# Substitutions in a minibinder against a Metallosphaera yellowstonensis hydrolase

The target is a Zn-dependent hydrolase (glyoxylase) from Metallosphaera yellowstonensis.

Target sequence: MEGVNVIYTPGHTSDSVTLHLPHENVVIVGDILQGTGSGLRLPVIYEDKDQLLESVRRIASLNPQFVYVSHGTSGKPRWPDEIK

Starting minibinder: MRTATREVRDARGRRLRIEADLFPRPDGSSITAVLQVREGDGPALAIFARRFRDGRISVLGAIVDRSVTPARHADLQRLAVEALEEFIRRFAQ

Predicted starting complex, target first:
Amino acid sequence: MEGVNVIYTPGHTSDSVTLHLPHENVVIVGDILQGTGSGLRLPVIYEDKDQLLESVRRIASLNPQFVYVSHGTSGKPRWPDEIK
Amino acid sequence: MRTATREVRDARGRRLRIEADLFPRPDGSSITAVLQVREGDGPALAIFARRFRDGRISVLGAIVDRSVTPARHADLQRLAVEALEEFIRRFAQ
Repeated sequence: MEGVNVIYTPGHTSDSVTLHLPHENVVIVGDILQGTGSGLRLPVIYEDKDQLLESVRRIASLNPQFVYVSHGTSGKPRWPDEIK
Repeated sequence: MRTATREVRDARGRRLRIEADLFPRPDGSSITAVLQVREGDGPALAIFARRFRDGRISVLGAIVDRSVTPARHADLQRLAVEALEEFIRRFAQ
């Protein structure tokens, strides 16, 4: 499918995926991140924290201009401190 | 990027918020849309769609919460596409 990359991003669930739109430089991450007024944070519930962190670091490395989340506010990313 | 929002009601009267971000290609060949459909404070259904110069809209992908049945997904997607048509008309003027 042109213009979208499906990225395996487990940790919240074992089958979580992220859609990356490279031309638009955005990601649609589902539940691996939640939006708050002060930035993105890890979801409250997850199956495997180490796996989740690796997935989020991989998404952050794409340097997207906008992150679409299922819970909370989508927006320009401010990444959680846990991935530093 | 151009942003639009609309509230609609589904066939059962539930209030939905549909938000769209539109990304026109510089050459005018298509407009990519990321649509989010939310009922109240619930999880957003995210839809990735493209509108081509000939007016055709293709839905190219979605991220949907596990609690959403296939029938509900189809209904929400239909409403989102209808809203997208309106949003694009608004920005084409």

All structures and binding effects described here came from computation rather than measurement.

1. The first parent was the starting binder. It received isoleucine in place of Asp21, glutamine in place of Phe23 and glycine in place of Ala44. On the target, Asp21 had hydrogen-bonded to Tyr68, Phe23 had rested against Glu24 and Val26, and Ala44 had formed a backbone hydrogen bond with Ser70. Computationally, the mutant bound very unfavorably compared with the parent. No reliable pose emerged, perhaps because several anchors changed together.

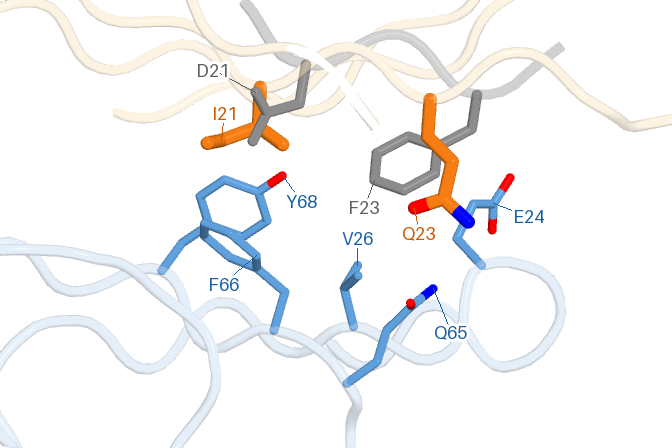
Gln23 and Ile21 near target Glu24, Val26 and Tyr68, with old side chains gray, new ones orange and target residues blue. Only one of the repeated predictions is pictured each time, with dashes for its possible hydrogen bonds; the text goes by what most predictions agree on, which may be fewer bonds.

2. Glycine in place of Ala44 was paired with threonine in place of Ala46, a strand residue that grazed target Ile28. Computed binding was essentially unaltered, and the parent stayed. Gly44 lost the bond to target Ser70 while the larger Thr46 packed against Ile28, so the effects may have cancelled.

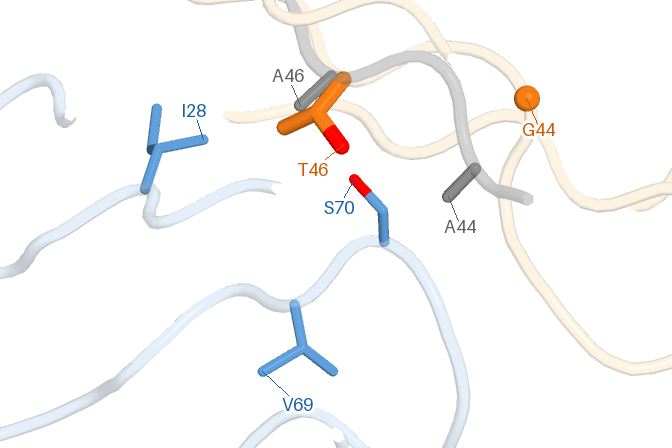
Gly44 and Thr46 with target Ile28, Val69 and Ser70.

3. This mutant carried histidine in place of Val34, valine in place of Ala62 and serine in place of Arg66. On the target, Val34 had contacted Ile28 and Tyr68, Ala62 had brushed Leu19, and Arg66 had formed a salt bridge with Asp15. The prediction was that the target would be held far more weakly. The pose shifted, His34 kept only Tyr68, and the other two positions lost contact. A polar ring probably suited this hydrophobic patch poorly.

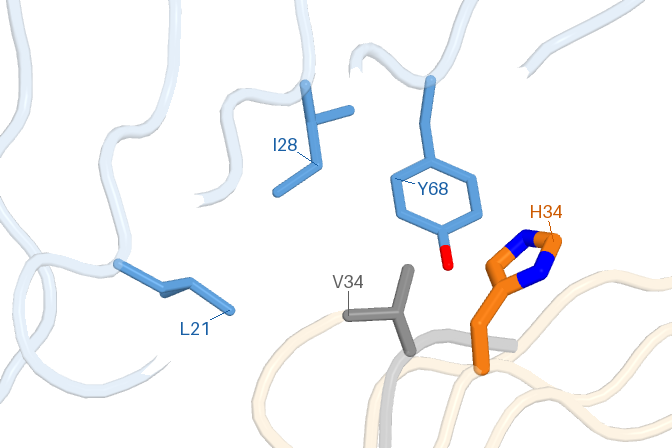
His34 with target Leu21, Ile28 and Tyr68.

4. Arginine in place of Gln36 came with isoleucine in place of Phe48, on adjacent strands. Gln36 had lain against target Tyr68 and hydrogen-bonded to Ser74 and the Val69 backbone, while Phe48 had covered target Val4 and Leu21. The mutant was expected to bind more avidly and became the parent. Arg36 kept Tyr68 and Ser74, Ile48 contacted Leu21 and Ile28, and binder Leu60 reached Val4. The hydrophobic surfaces may have fitted better, though neither substitution was tested alone.

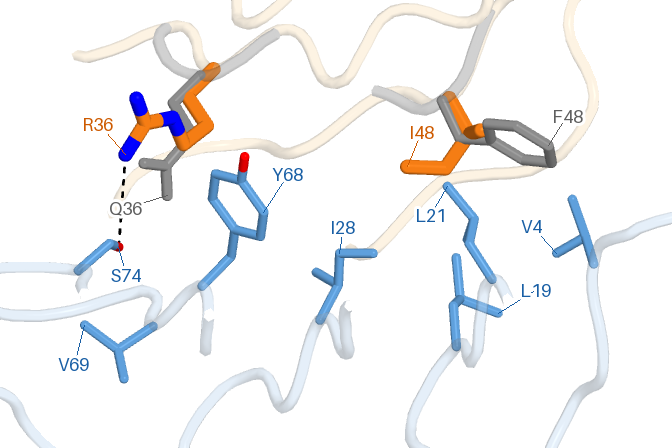
Ile48 and Arg36 with target Leu21, Ile28, Tyr68 and Ser74.

5. The binder took asparagine in place of Thr32, which hydrogen-bonded to target Glu24, and histidine in place of Ala44, the backbone partner of target Ser70. In the model it bound much less favorably than the parent. Asn32 preserved the Glu24 contacts, but His44 made none. Since glycine had lost the same bond without an overall penalty, histidine's bulk was a plausible cause.

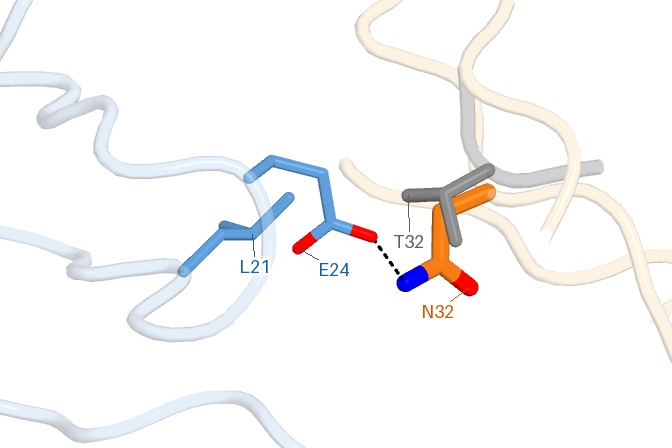
Asn32 with target Leu21 and Glu24.

6. Alanine in place of Pro43 accompanied lysine in place of both Ile48 and Ala62. Pro43 had rested on target His71, Ile48 on Leu21 and Ile28, and Ala62 lightly on Leu19. Computed binding was far weaker, with no dependable pose. Burying two charges against hydrophobic side chains would probably have been costly.

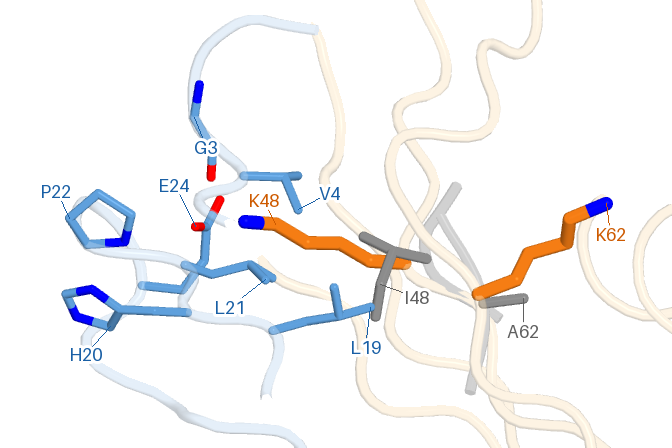
Lys48 and Lys62, laid onto the parent's pose, near target Val4, Leu19 and Leu21.

7. The substitutions were isoleucine in place of Ser58, phenylalanine in place of Gly61 and histidine in place of Arg66. Ser58 had no lasting contact, Gly61 skimmed target Leu19, and Arg66 by now only brushed target Thr13 and Asp15. A much looser hold was predicted. Phe61 reached target Val6 and Leu19, but binder Pro43 left His71 and the Ala44 backbone bond disappeared. The added ring may have pushed the binder out of position.

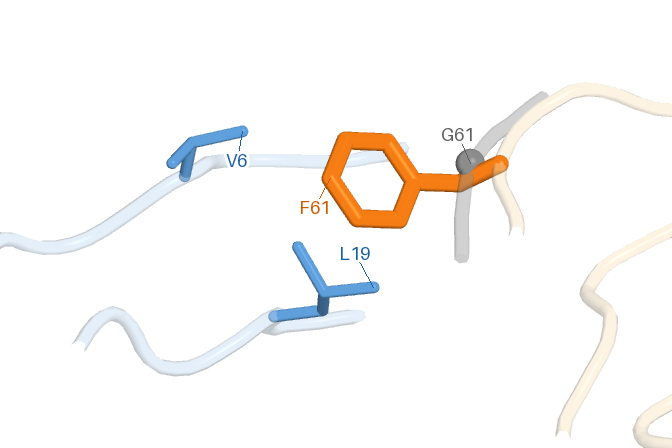
Phe61 with target Val6 and Leu19.

8. This mutant had phenylalanine in place of Met1, histidine in place of Arg25 and threonine in place of Ile63. On the target, Met1 had touched Phe66, Arg25 had grazed His23, and Ile63 had packed against Leu19 and Ile28. It was expected to bind less avidly than the parent. Phe1 kept its contact and His25 had none. Thr63 hardly reached Ile28, suggesting that this site needed a larger, nonpolar side chain.

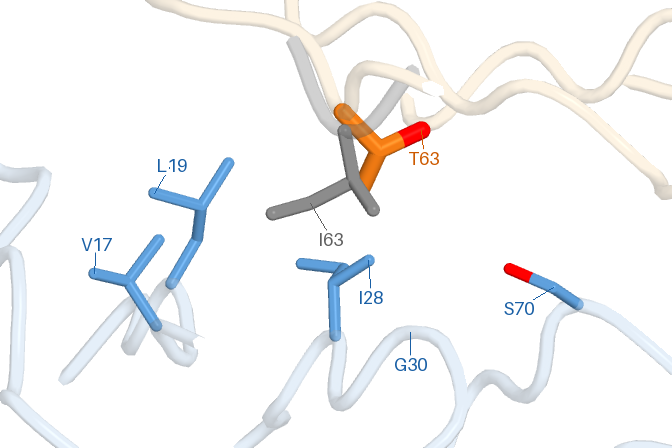
Thr63 with target Val17, Leu19 and Ile28.

9. Serine in place of Pro43, the neighbor of target His71, was combined with leucine in place of Arg50, which hydrogen-bonded to the backbone of target Glu2. Computationally, the mutant bound comparably to the parent, which was kept. Ser43 still met His71, Leu50 made no lasting contact, and binder Ile47 replaced Ile48 against target Ile28. Neither original side chain seemed essential.

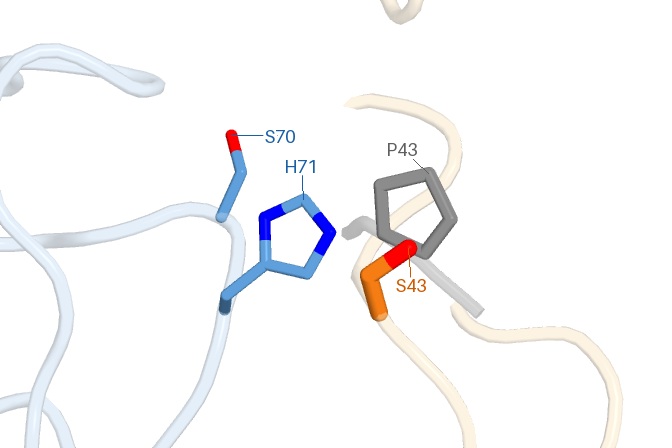
Ser43 with target Ser70 and His71.

10. Alanine in place of Thr32, the partner of target Glu24, came with aspartate in place of Arg66, near target Asp15. The calculation gave far weaker binding. Ala32 touched Glu24 without hydrogen bonding, Asp66 made no contact, and the Ala44 backbone bond was lost. A negative charge near Asp15 may have been repelled.

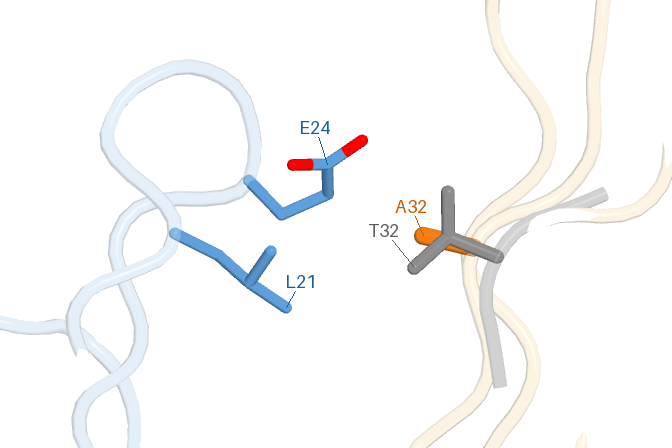
Ala32 with target Leu21 and Glu24.

11. The binder received lysine in place of Phe23, which lay against target Glu24 and Val26, and leucine in place of Ala46, just touching target Ile28. The target was predicted to be held much more weakly. Leu46 packed against Ile28 and Val69, but Lys23 lost Val26 and binder Arg36 lost its bond to Ser74. The new packing apparently could not offset these losses.

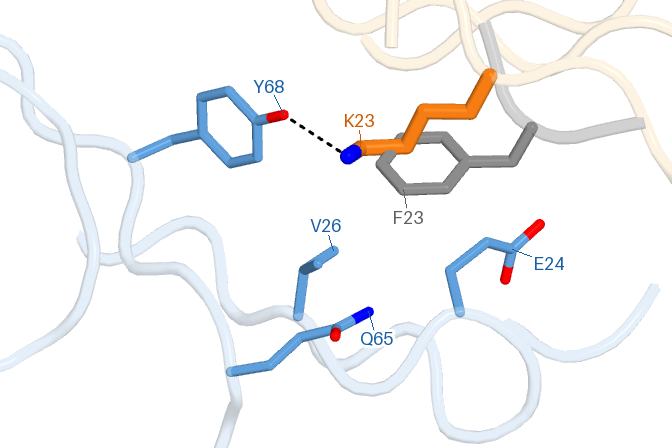
Lys23 with target Glu24, Val26 and Tyr68.

12. This mutant combined leucine in place of Phe23, glutamine in place of Leu60 and lysine in place of Arg66. Their respective target neighbors had been Glu24 and Val26, Met1 and Val4, and, faintly, Thr13 and Asp15. It was expected to bind less avidly than the parent. Lys66 formed a salt bridge with Asp15, but Leu23 lost Val26 and Gln60 lost Val4. Reduced hydrophobic contact probably outweighed the ion pair.

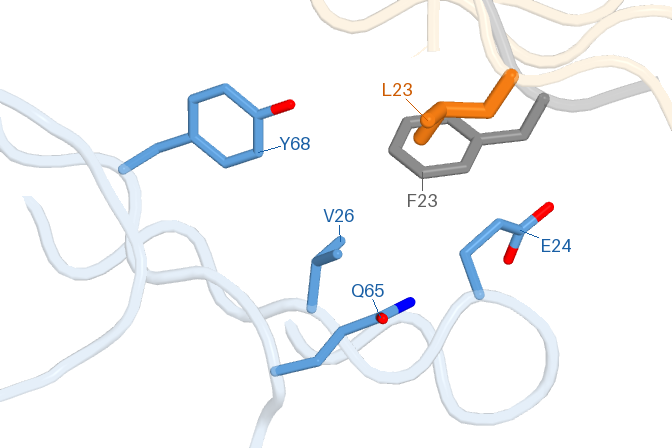
Leu23 with target Glu24, Val26 and Tyr68.

13. Threonine in place of Arg36 joined glutamine in place of both Ser58 and Asp65. Arg36 had engaged target Tyr68 and Ser74, Ser58 had been free, and Asp65 had sat near the like-charged target Asp31. The modelled binding compared unfavorably with the parent's. Gln65 removed the charge pairing and bonded to the target's Ser70 backbone, but Thr36 only grazed Tyr68 and seemed too short to reach Ser74.

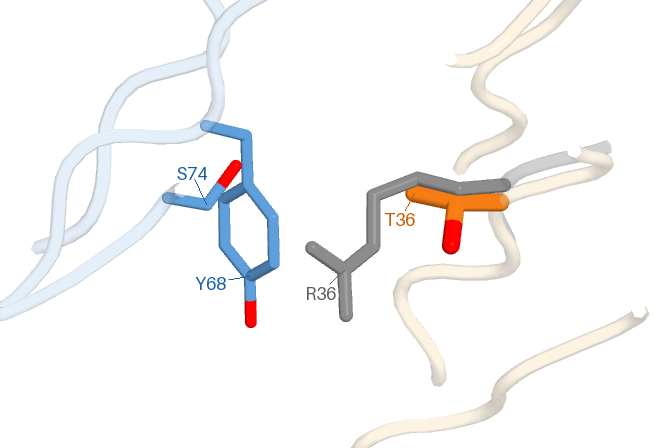
Thr36 with target Tyr68 and Ser74.

14. The binder took glutamate in place of Arg36, leucine in place of Arg50 and tyrosine in place of Phe52. Arg36 had contacted target Tyr68 and Ser74, Arg50 the target's Glu2 backbone, and Phe52 nothing consistently. Computed binding was tighter, and this mutant became the parent. Glu36 kept both contacts despite the charge reversal, suggesting that reach and hydrogen bonding mattered more than charge. Leu50 and Tyr52 made no lasting contact. Binder Ile47 took over from Ile48 at target Ile28, as in mutant 9, and also met Tyr68. No single substitution could be credited.

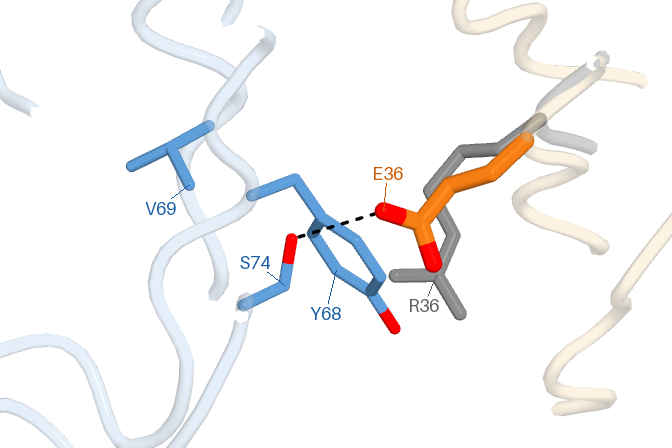
Glu36 with target Tyr68, Val69 and Ser74.

15. The substitutions were arginine in place of Val34, proline in place of Ala44 and glutamine in place of Arg66. Val34 had packed against target Ile28 and Tyr68, Ala44 had bonded to Ser70, and Arg66 had skimmed Thr13 and Asp15. A far weaker hold was predicted, and no trustworthy pose was found. Arginine probably crowded the hydrophobic patch, while proline, lacking an amide hydrogen, may have disrupted backbone pairing.

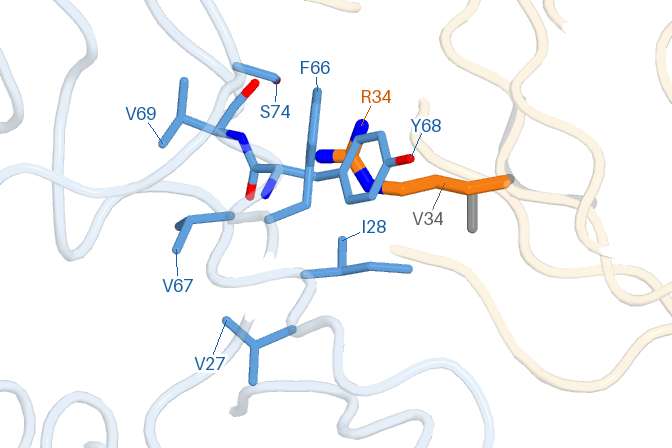
Arg34, laid onto the parent's pose, near target Ile28 and Tyr68.

16. Leucine in place of Thr32, which hydrogen-bonded to target Glu24, came with alanine in place of Val81, a helix residue without target contact. The mutant was expected to bind about as avidly as the parent, which stayed. Leu32 packed against target Leu21 and Glu24, so hydrophobic contact apparently could replace the hydrogen bond.

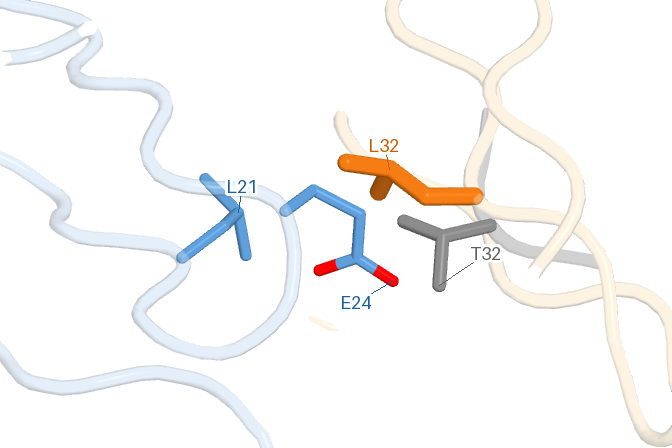
Leu32 with target Leu21 and Glu24.

17. This mutant carried tyrosine in place of Phe23, proline in place of Glu36 and glutamate in place of Arg66. Their respective target partners had been Glu24 and Val26, Tyr68 and Ser74, and, marginally, Thr13 and Asp15. Computationally, it bound far less favorably than the parent. Tyr23 moved to target Ile28, Tyr68, Val69 and Ser70, Pro36 and Glu66 made no contact, and binder Arg38 lost its bonds to the Ser70 and Gly72 backbone. Proline may have distorted its strand.

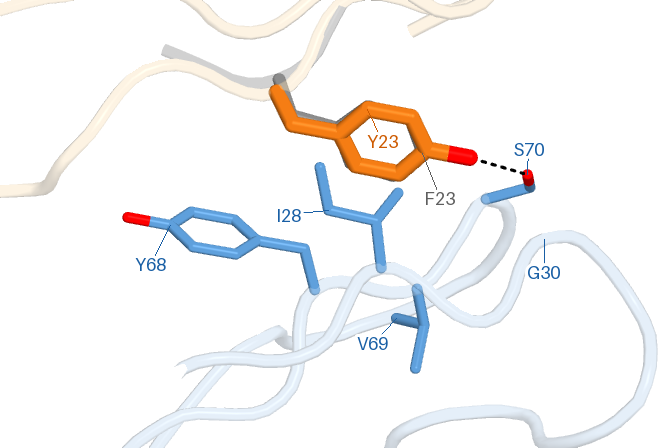
Tyr23 near target Ile28, Tyr68 and Ser70, with the parent laid onto the new pose.

18. Arginine in place of both Phe23 and Glu36 accompanied leucine in place of Thr32. Phe23 had touched target Glu24 and Val26, Glu36 had engaged Tyr68 and Ser74, and Thr32 had bonded to Glu24. Computed binding was much weaker. Arg23 contacted target Val26, Phe66 and Tyr68, but Arg36 missed Ser74 and binder Arg38 again lost its bonds. Leu32 and Arg36 had each been tolerated before, making Arg23 the likeliest cause.

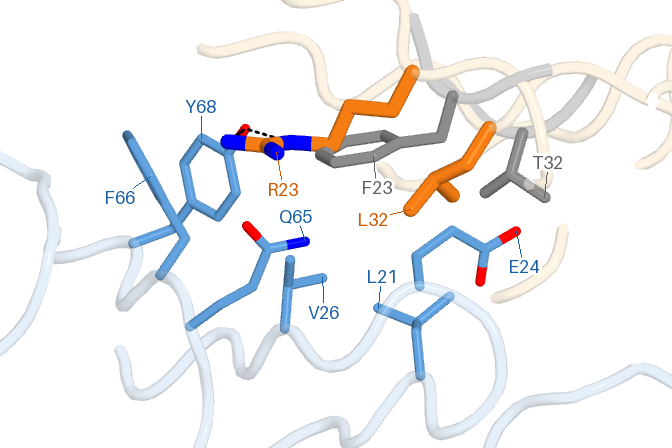
Arg23 and Leu32 with target Leu21, Glu24, Val26, Phe66 and Tyr68.

19. The binder received serine in place of Asp21 and threonine in place of both Val34 and Ala49. Asp21 had bonded to target Tyr68, Val34 had contacted Ile28 and Tyr68, and Ala49 had rested on Leu21. The target was predicted to be held far more weakly. The binder docked differently, with Thr34 on target His71 and Thr49 on Ile45, probably because the original patch had lost its anchors.

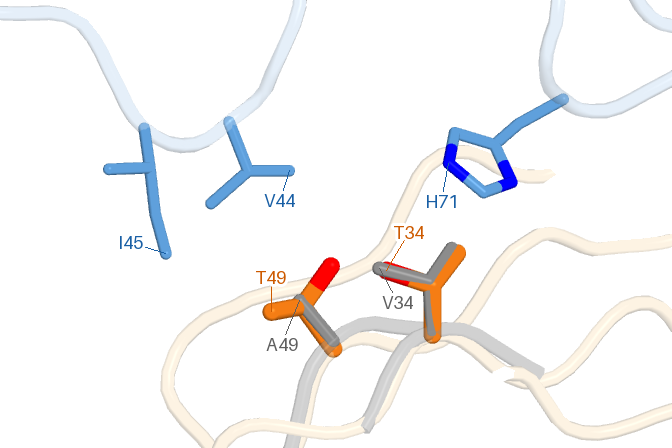
Thr34 and Thr49 with target Val44, Ile45 and His71, the parent laid onto the new pose.

Mutant 14 was the best design overall, with a confidently modelled interface and far better predicted binding than the start. It carried Ile48 from mutant 4, together with Glu36, Leu50 and Tyr52.

Final minibinder: MRTATREVRDARGRRLRIEADLFPRPDGSSITAVLEVREGDGPALAIIALRYRDGRISVLGAIVDRSVTPARHADLQRLAVEALEEFIRRFAQ

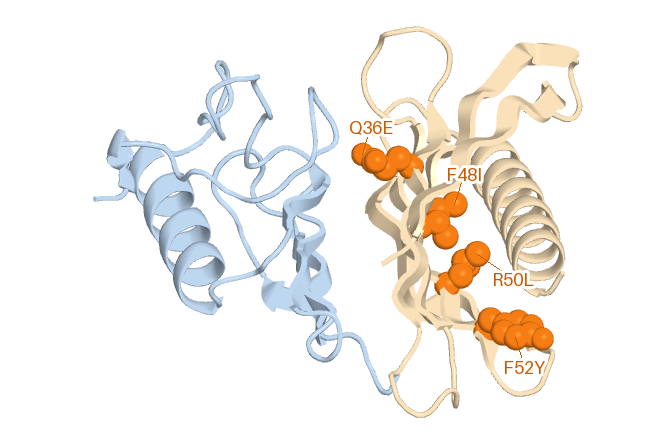
The final complex, with the target pale blue, the binder pale orange and side chains that differ from the start as orange spheres.

The predictions favored a binder sheet that laid nonpolar side chains over the target's hydrophobic strands. Binder Val34, Ile47 and Ile63 surrounded target Ile28, with Ile63 also reaching Val17 and Leu19. Binder Phe23 covered target Val26, Ala49 met Leu21, and Leu60 met Met1 and Val4. Polar contacts bordered this core: binder Asp21 bonded to target Tyr68, and Arg38 and Ala44 to the backbone around Ser70. Position 36 was best served by a long polar side chain spanning target Tyr68 and Ser74. Position 32 accepted threonine or leucine, and position 44 alanine or glycine.

The predictions disfavored polar or charged residues at binder positions 34, 48, 60 and 63, replacement of Phe23, bulk at 44 or 61, and threonine or proline at 36. No mutant that replaced Arg66 matched its parent, although that residue's contact was faint. Every mutant combined substitutions, so these preferences remained inferences from the pattern as a whole.